The binder covers a mixed surface on a bacterial HTH iclR-type domain-containing protein. Helices present aromatic and aliphatic side chains, a charged area displays arginines beside an aspartate, and a loop contributes leucines and prolines. The binder is a nanobody of 122 residues, which approaches this surface with its three complementarity-determining regions, CDR1, CDR2 and CDR3.

Target sequence: MSQNSDAELTPSSPRFTPVQGQYLAFIYAYTQVLGRPPAEADLQRYFHVTPPSVHQMVLTLERLGLLSRQPGVARSIRLLAPPEALPLLRSPDHQPVKSSVQRY

Starting nanobody: QVQLVESGGGLVQAGASLRLSCAASGSISSIVISATGWYRQAPGKQRELVAAILNFTDETNYADSVKGRFTISRDRAKNMVYLQMNSLKPEDTAVYYCNFGHYYENRYENSWGQGTQVTVSS

Here is the predicted structure of the unmutated complex.
Amino acid sequence: MSQNSDAELTPSSPRFTPVQGQYLAFIYAYTQVLGRPPAEADLQRYFHVTPPSVHQMVLTLERLGLLSRQPGVARSIRLLAPPEALPLLRSPDHQPVKSSVQRY
Amino acid sequence: QVQLVESGGGLVQAGASLRLSCAASGSISSIVISATGWYRQAPGKQRELVAAILNFTDETNYADSVKGRFTISRDRAKNMVYLQMNSLKPEDTAVYYCNFGHYYENRYENSWGQGTQVTVSS
């Protein structure tokens, strides 16, 4: 059996918390069904969170390399995580209600 | 599975109005996020989005060519989506299709109606 060191590495480990994953899943799904990226207000409405909380989450996801955006430009979010790495999107009433931090 | 039936197309003069209706039926309760919308295809052109409405929040998206003239709306109790088309122009001539797009288990899928012809004469 060939054990090539650069063959068939396990793909991604989770790089995000359950809440972060829900944001990524929403961004992907919203874009697929509506044909444009969500604005931060769409995230506020779906997740029932405040504008500062949404903005901080978007900045965090950008810092983690999971999305890109153009500051000051609405609807400029581009998802960088592959779609197959995203969790299943939960309905608004079944979102994680407490912060979960997963460490390596 | 969602089934879609369009109605309301026809032949009109430029400047007139039409209202398209899309009746949806079938199993939609298992879908987390979805949008209903209208696409159109003129002869020799690709099918293009006209308007869409997100089923959860009623947020809308319009093609630039129809903004200010067309309005998408819906009646949740009847599972109906409407496209009010005002100030119609000859370039609006196309077959209009109702579309139900949904995201489930990391897959985008959509259902299409049979289409309804809209013809705008000058």

All structures and outcomes here are computed predictions that no experiment has verified. Numbering is sequential along each chain and follows no antibody convention. Every swap is made in the binder, and each variant is compared with the parent sequence, the best design up to that point.

## Variant 1: Y108D

Following Y108D, the target is predicted to be bound less well than by the parent sequence. The binder's Y108, in CDR3, rests against the target's helical Q32 and V33. With aspartate there, the model finds no reliable placement for the nanobody. A short, charged side chain is probably a poor cover for the nonpolar valine.

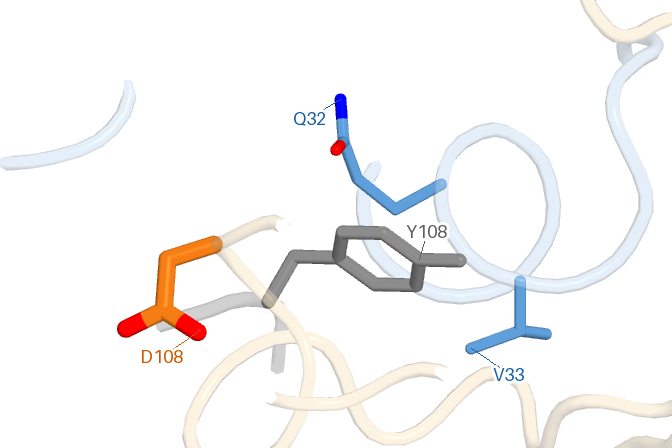
Y108D, overlaid on the earlier design's pose near target Q32 and V33, with the old side chain gray, the new one orange and target residues blue. Throughout, dashed lines are the polar contacts of just the one model drawn; only those that persist from model to model count as bonds in the text.

## Variant 2: Y108N

Y108N is a predicted loss for binding. Asparagine is close to aspartate in size but neutral, and again the binding position is uncertain. Charge alone therefore seems not to be the difficulty: both small polar residues lack the hydrophobic surface that tyrosine offers the target's V33.

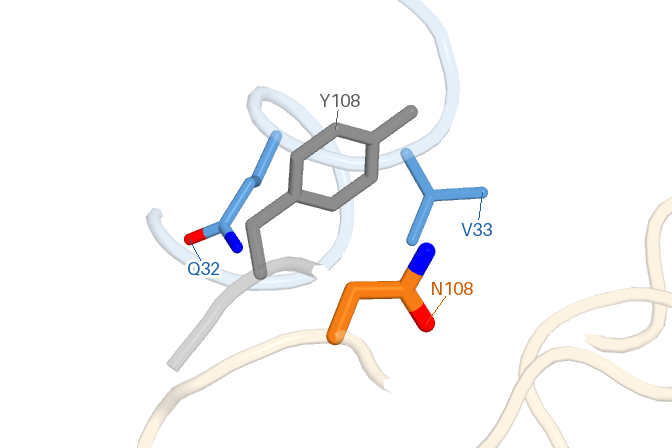
Y108N beside target Q32 and V33.

## Variant 3: E59L

Introducing E59L into the binder lowers its predicted affinity for the target. In CDR2, E59 touches the target's L34 and forms salt bridges with R36 and R75, though it also lies near the like-charged D42. The leucine variant has no dependable pose. Attraction to the arginines apparently matters more than repulsion from the aspartate.

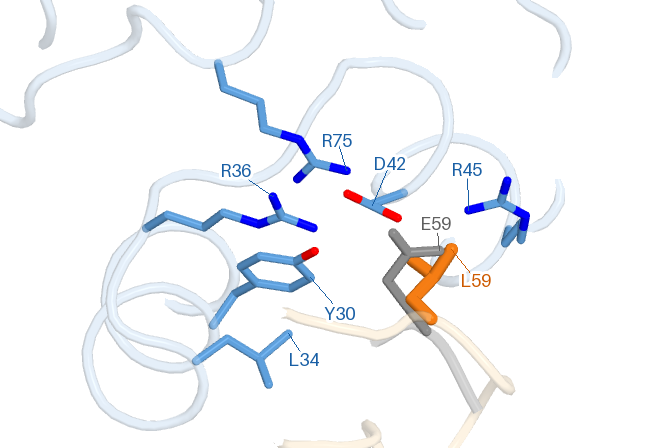
E59L among target L34, R36, D42, R45 and R75.

## Variant 4: S34K, L54Y and F56Y

Introduced together, S34K, L54Y and F56Y are a major setback for predicted binding. In the parent sequence, S34 of CDR1 grazes the target's V33, while in CDR2, L54 meets the target's Y30 and F56 lies against Y46 and P92. The swaps add bulk and polar groups, and the complex can no longer be modelled with confidence. This variant cannot show which swap is responsible.

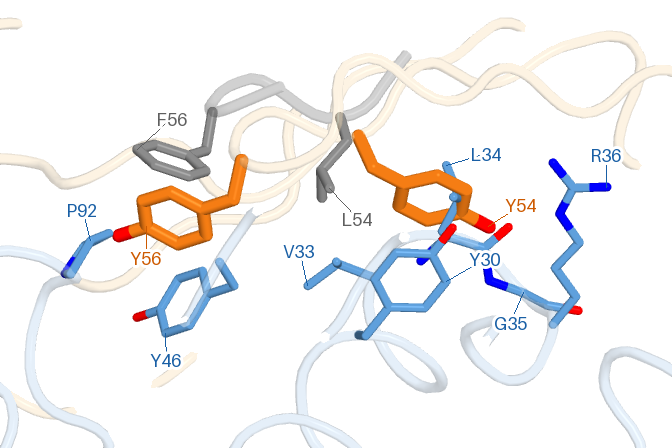
L54Y and F56Y, overlaid on the earlier design's pose near target Y30, Y46 and P92.

## Variant 5: A35W

What A35W does, in the model, is reduce binding. The methyl group of A35, in CDR1, sits against the target's V33, and no clear pose emerges with tryptophan. Where alanine already reaches the target, there is probably too little room for an indole ring.

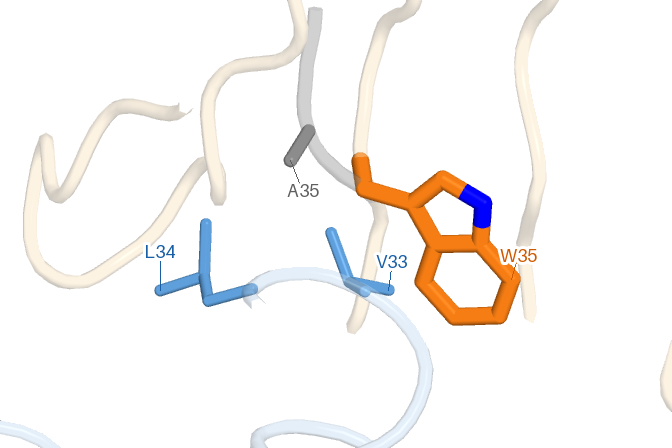
A35W beside target V33 and L34.

## Variant 6: N106Q

Given N106Q, the variant is expected to surpass the parent sequence in binding the target. N106, in CDR3, leans on L88 of the target's loop. Glutamine keeps this contact, extends it to P87 and hydrogen-bonds to the backbone of L86. Loops often leave backbone groups free to pair with an amide, and this closer engagement plausibly explains the gain. N106Q joins the parent sequence.

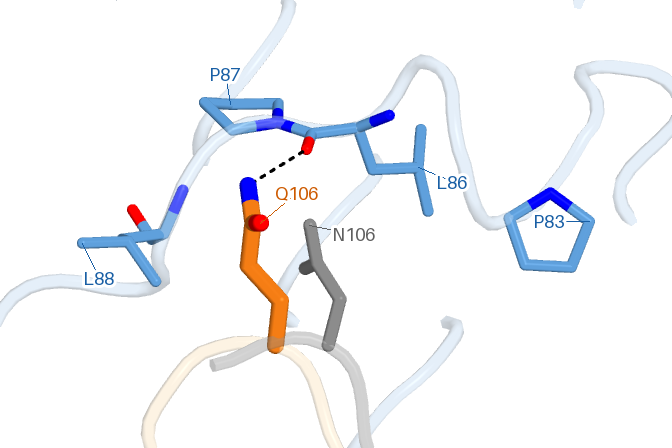
N106Q against target L86, P87 and L88.

## Variant 7: N61W

Following N61W, the model has the target bound far less well than by the parent sequence. N61, in CDR2, hydrogen-bonds to the backbone of the target's L34 and nestles against L34 and R36. The tryptophan variant cannot be placed reliably. A compact amide seems to suit this spot at the end of a helix, and a large ring is unlikely to reproduce its geometry.

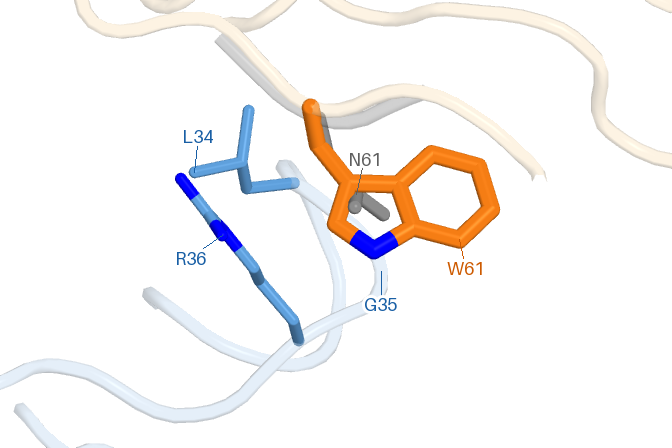
N61W, overlaid on the earlier design's pose near target L34, G35 and R36.

## Variant 8: S34K

S34K alone is a large predicted loss for binding. The binder's serine only brushes the target's V33, yet lysine leaves the pose unresolved. So slight a contact does not explain the result, although a long, charged chain may be hard to accommodate here. This swap could account for the outcome of variant 4, leaving the effects of L54Y and F56Y unknown.

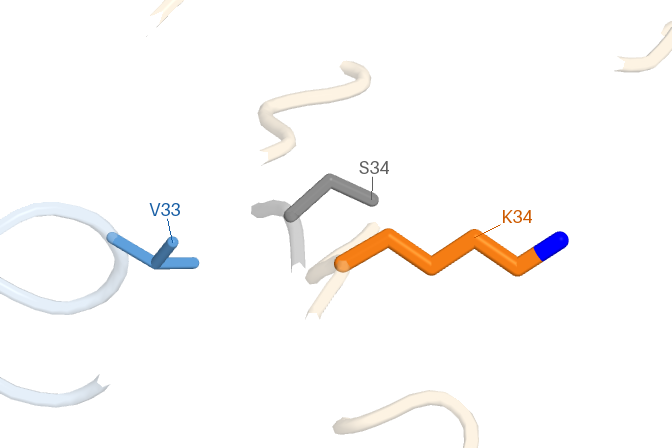
S34K beside target V33.

## Variant 9: Y108P

Introducing Y108P sharply lowers the computed affinity for the target. In the current parent sequence, Y108 hydrogen-bonds to the backbone of the target's Q32 as well as covering Q32 and V33. Proline yields no trustworthy pose. Although nonpolar, it has little reach and restricts the backbone, so it may both uncover the valine and distort CDR3.

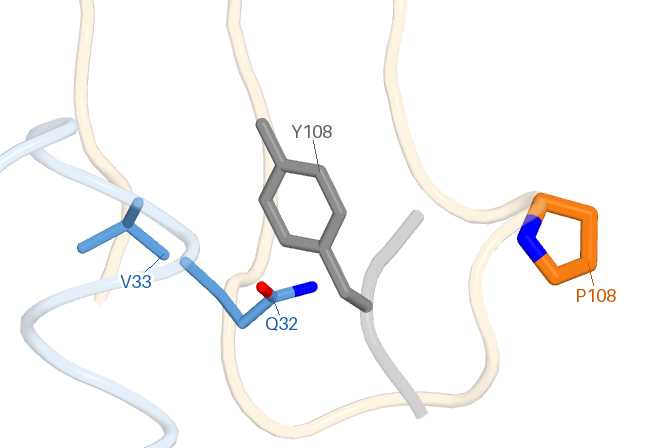
Y108P, overlaid on the earlier design's pose near target Q32 and V33.

## Variant 10: T57D

Introduced into this binder, T57D is a predicted improvement for binding. T57, in CDR2, makes only glancing contact with the target's R45. Aspartate forms a salt bridge with that arginine, and the binder's E59 now pairs with it too. The new carboxylate also lies near the target's D42, but the added attraction appears to outweigh that cost. T57D is carried forward.

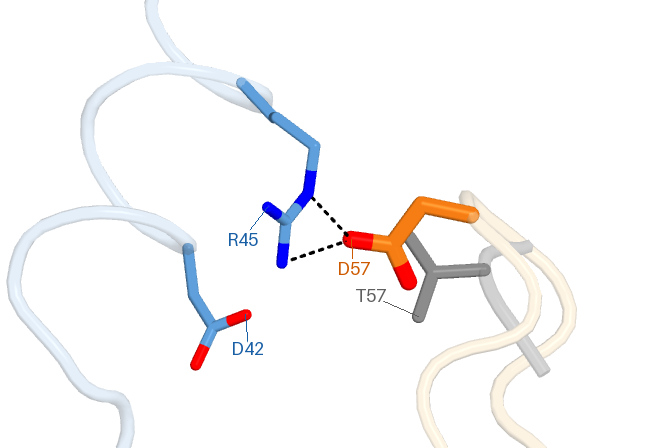
T57D near target D42 and R45.

## Variant 11: Y103P, E105Y and Y108I

What Y103P, E105Y and Y108I do together is greatly reduce predicted binding. All are in CDR3, where Y103 lies on the target's Y28 and A29, E105 skims L88, and Y108 covers Q32 and V33. The variant has no well-defined placement. Lost aromatic packing and a proline-constrained loop are possible causes, but the swaps cannot be judged separately.

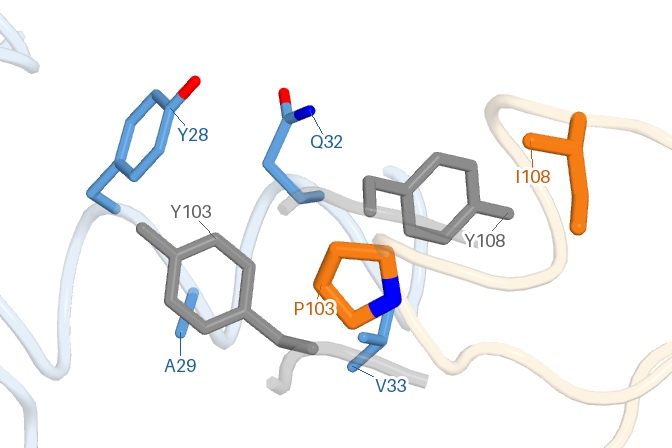
Y103P and Y108I, overlaid on the earlier design's pose near target Y28, A29, Q32 and V33.

## Variant 12: I33K

Given I33K, the variant is expected to fall far short of the parent sequence in binding the target. The binder's I33, in CDR1, fits against a largely hydrophobic patch formed by the target's F26, A29, Y30 and V33. With lysine, the model cannot settle on a pose. Burying a charge there would mean stripping away its water with no acidic partner to compensate, a likely reason for the drop.

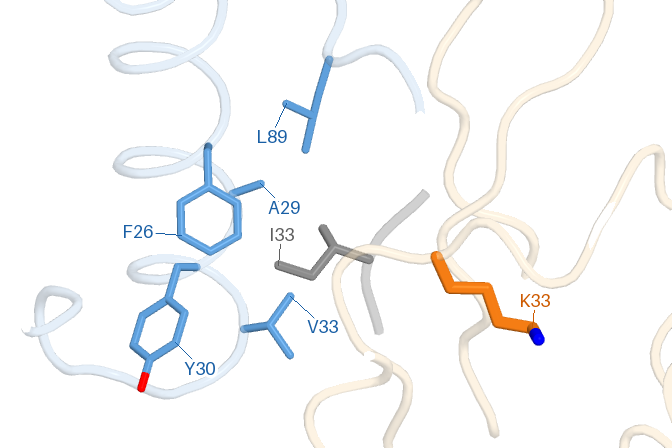
I33K against target F26, A29, Y30 and V33.

## Variant 13: E59Y

Following E59Y, the target is predicted to be held more weakly than by the parent sequence. E59 by now pairs with the target's R36, R45 and R75, whereas tyrosine merely grazes R75. The binder's F56 gains contact with target F26, but its T60 and N61 lose their hydrogen bonds to target R36 and L34, and its A35 leaves target V33. The glutamate thus seems to hold neighbouring contacts in place as well as supplying charge.

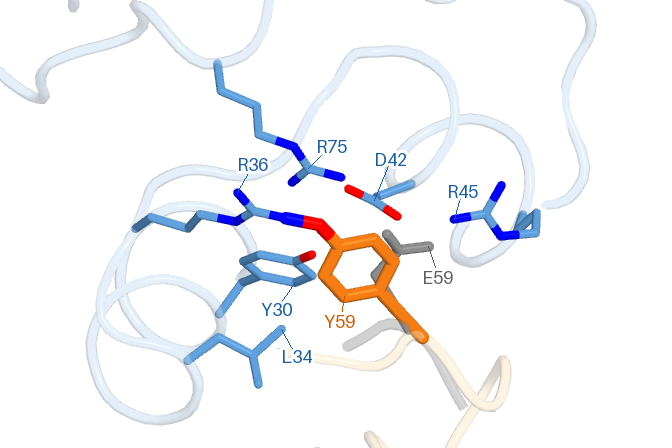
E59Y among target L34, R36, D42, R45 and R75.

## Variant 14: I33L

I33L is a predicted gain for binding. Leucine meets the same target residues as isoleucine, F26, A29, Y30 and V33, so the contacts alone do not explain the difference. It preserves the hydrophobic character while moving the branch point one carbon outward, which may give a better fit. The parent sequence takes on I33L.

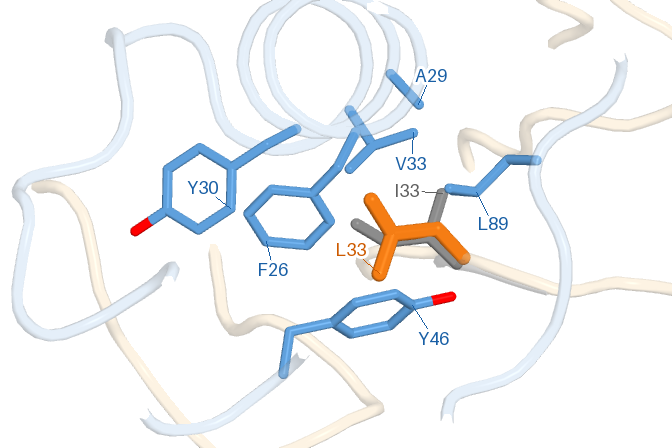
I33L against target F26, A29, Y30 and V33.

## Variant 15: L54D, D57E and N61L

Introducing L54D, D57E and N61L into CDR2 greatly lowers the modelled affinity, and the pose becomes uncertain. L54D puts a charge where leucine lay against the target's Y30 and L34. D57E lengthens the side chain paired with target R45, and N61L removes the amide that bonded to the backbone of target L34. The first and last look like chemical mismatches, but no swap is isolated.

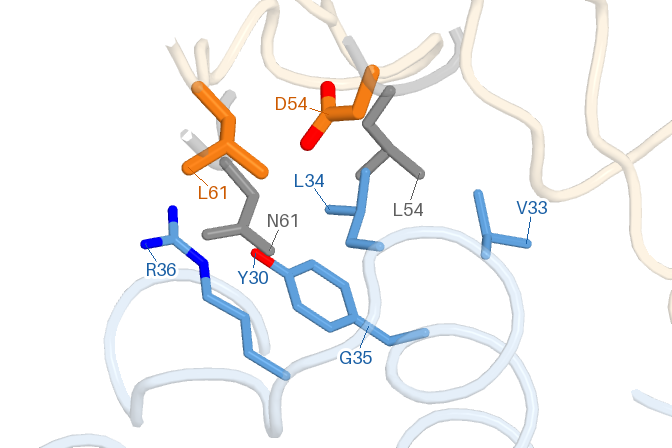
L54D and N61L near target Y30, L34, G35 and R36.

## Variant 16: V32F, N61G and E105R

Introduced as a set, V32F, N61G and E105R are a severe setback for predicted binding. In CDR1, V32 touches the target's L89, and phenylalanine extends this to R90 and S91. Glycine gives up the hydrogen bond and packing of N61, while R105, like the glutamate before it, hardly reaches target L88.

Elsewhere, the binder's L33 and A35 both lose target V33, although L33 picks up L89, and the binder's F56 trades target P92 for F26. The extra loop contacts apparently fail to compensate for those lost around the helix, whichever swap is the cause.

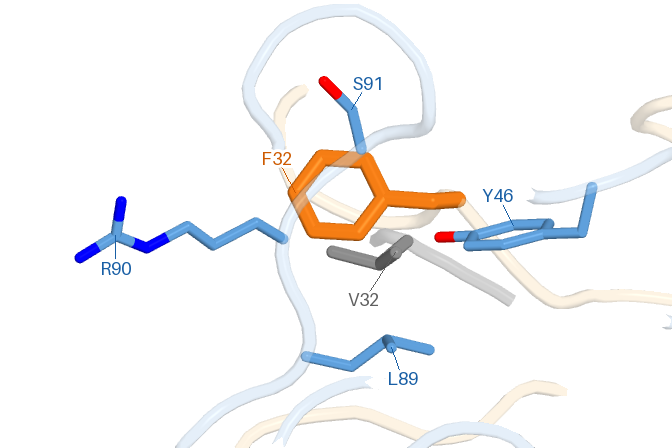
V32F beside target L89, R90 and S91.

## Variant 17: Y103W, Q106N and Y108L

What Y103W, Q106N and Y108L do jointly is boost predicted binding. At position 103 of CDR3, tryptophan keeps the tyrosine's contacts with the target's Y28 and A29 and spreads onto Q32, V33 and L89. Asparagine, restored at 106, hydrogen-bonds to the backbone of target L86 and P87 and still rests on L88. Leucine at 108 gives up the tyrosine's packing and hydrogen bond with target Q32 but stays on V33.

The binder's N61 also gains a hydrogen bond to the backbone of target G35, while its F56 loses target P92. The broad indole may take over part of the role of Y108, with leucine keeping the valine covered, but the credit belongs to the combination. All three swaps are kept.

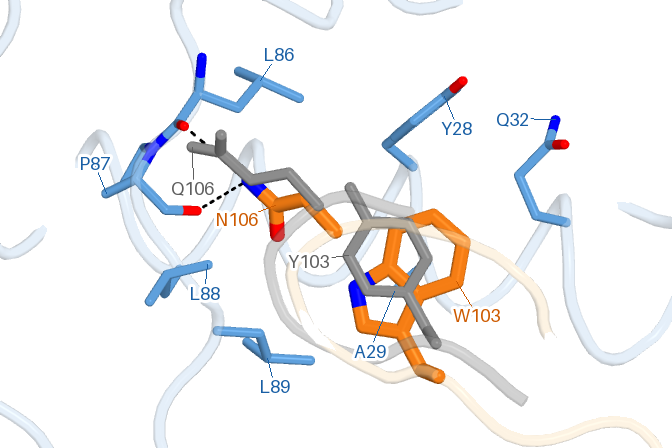
Y103W and Q106N near target Y28, A29, Q32, L86, P87, L88 and L89.

## Variant 18: V32Y, F56P and E59Y

Given V32Y, F56P and E59Y, the variant is expected to bind the target far more weakly than the parent sequence does. The nanobody shifts, and Y32 meets the target's P92 where valine met L89. Proline loses the hold F56 had on target R45 and Y46, and Y59 lies against R45 without the glutamate's salt bridges.

The binder's N61 and N106 find new hydrogen bonds, to target Y30 and the L89 backbone respectively, but its A35 leaves target V33 and its T60 no longer bonds to target R36. E59Y was unfavorable alone and probably contributes, though the share of each swap is unknown.

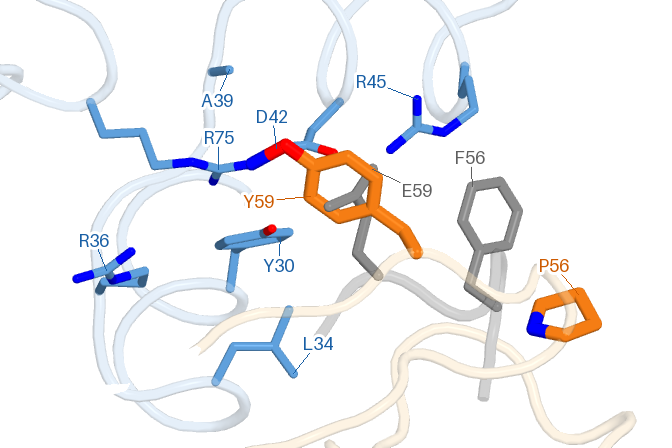
F56P and E59Y near target R36, D42, R45 and R75.

## What the target asks of a binder

The best design overall is variant 17, which differs from the start by I33L, T57D, Y103W and Y108L. It is predicted to bind far better than the starting nanobody, and its interface is modelled with confidence.

Final nanobody: QVQLVESGGGLVQAGASLRLSCAASGSISSIVLSATGWYRQAPGKQRELVAAILNFDDETNYADSVKGRFTISRDRAKNMVYLQMNSLKPEDTAVYYCNFGHWYENRLENSWGQGTQVTVSS

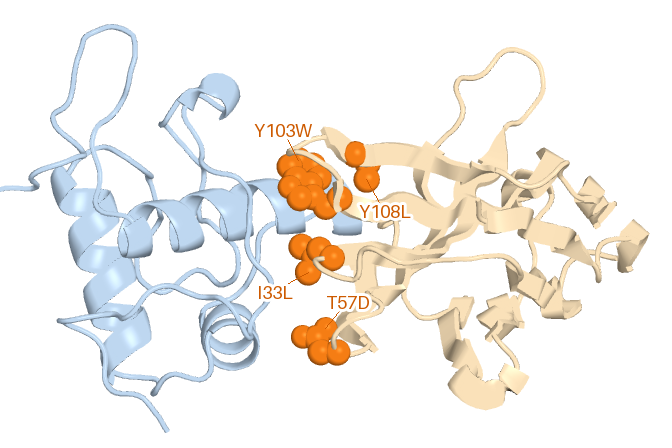
The final complex, with the target pale blue, the binder pale orange and the side chains that differ from the start as orange spheres.

The predictions favor well-fitted hydrophobic side chains over the target's helices. Leucine at binder position 33 covers target F26, A29, Y30 and Y46, with support from the binder's L54 and F56 nearby. Tryptophan at 103, favored in combination with leucine at 108, spans the surface from target Y28 and V33 to L89, and a small alanine at 35 completes the packing on V33.

For the charged area, they favor aspartate at 57 and glutamate at 59, facing the target's R36, R45 and R75 despite the nearby D42. Where the target exposes backbone, they favor amides: asparagine at 61 for target L34 and G35, and asparagine or glutamine at 106 for the loop around target L86.

They disfavor lysine at binder positions 33 and 34, tryptophan at 35 and 61, leucine or tyrosine in place of the acid at 59, and small polar residues or proline at 108.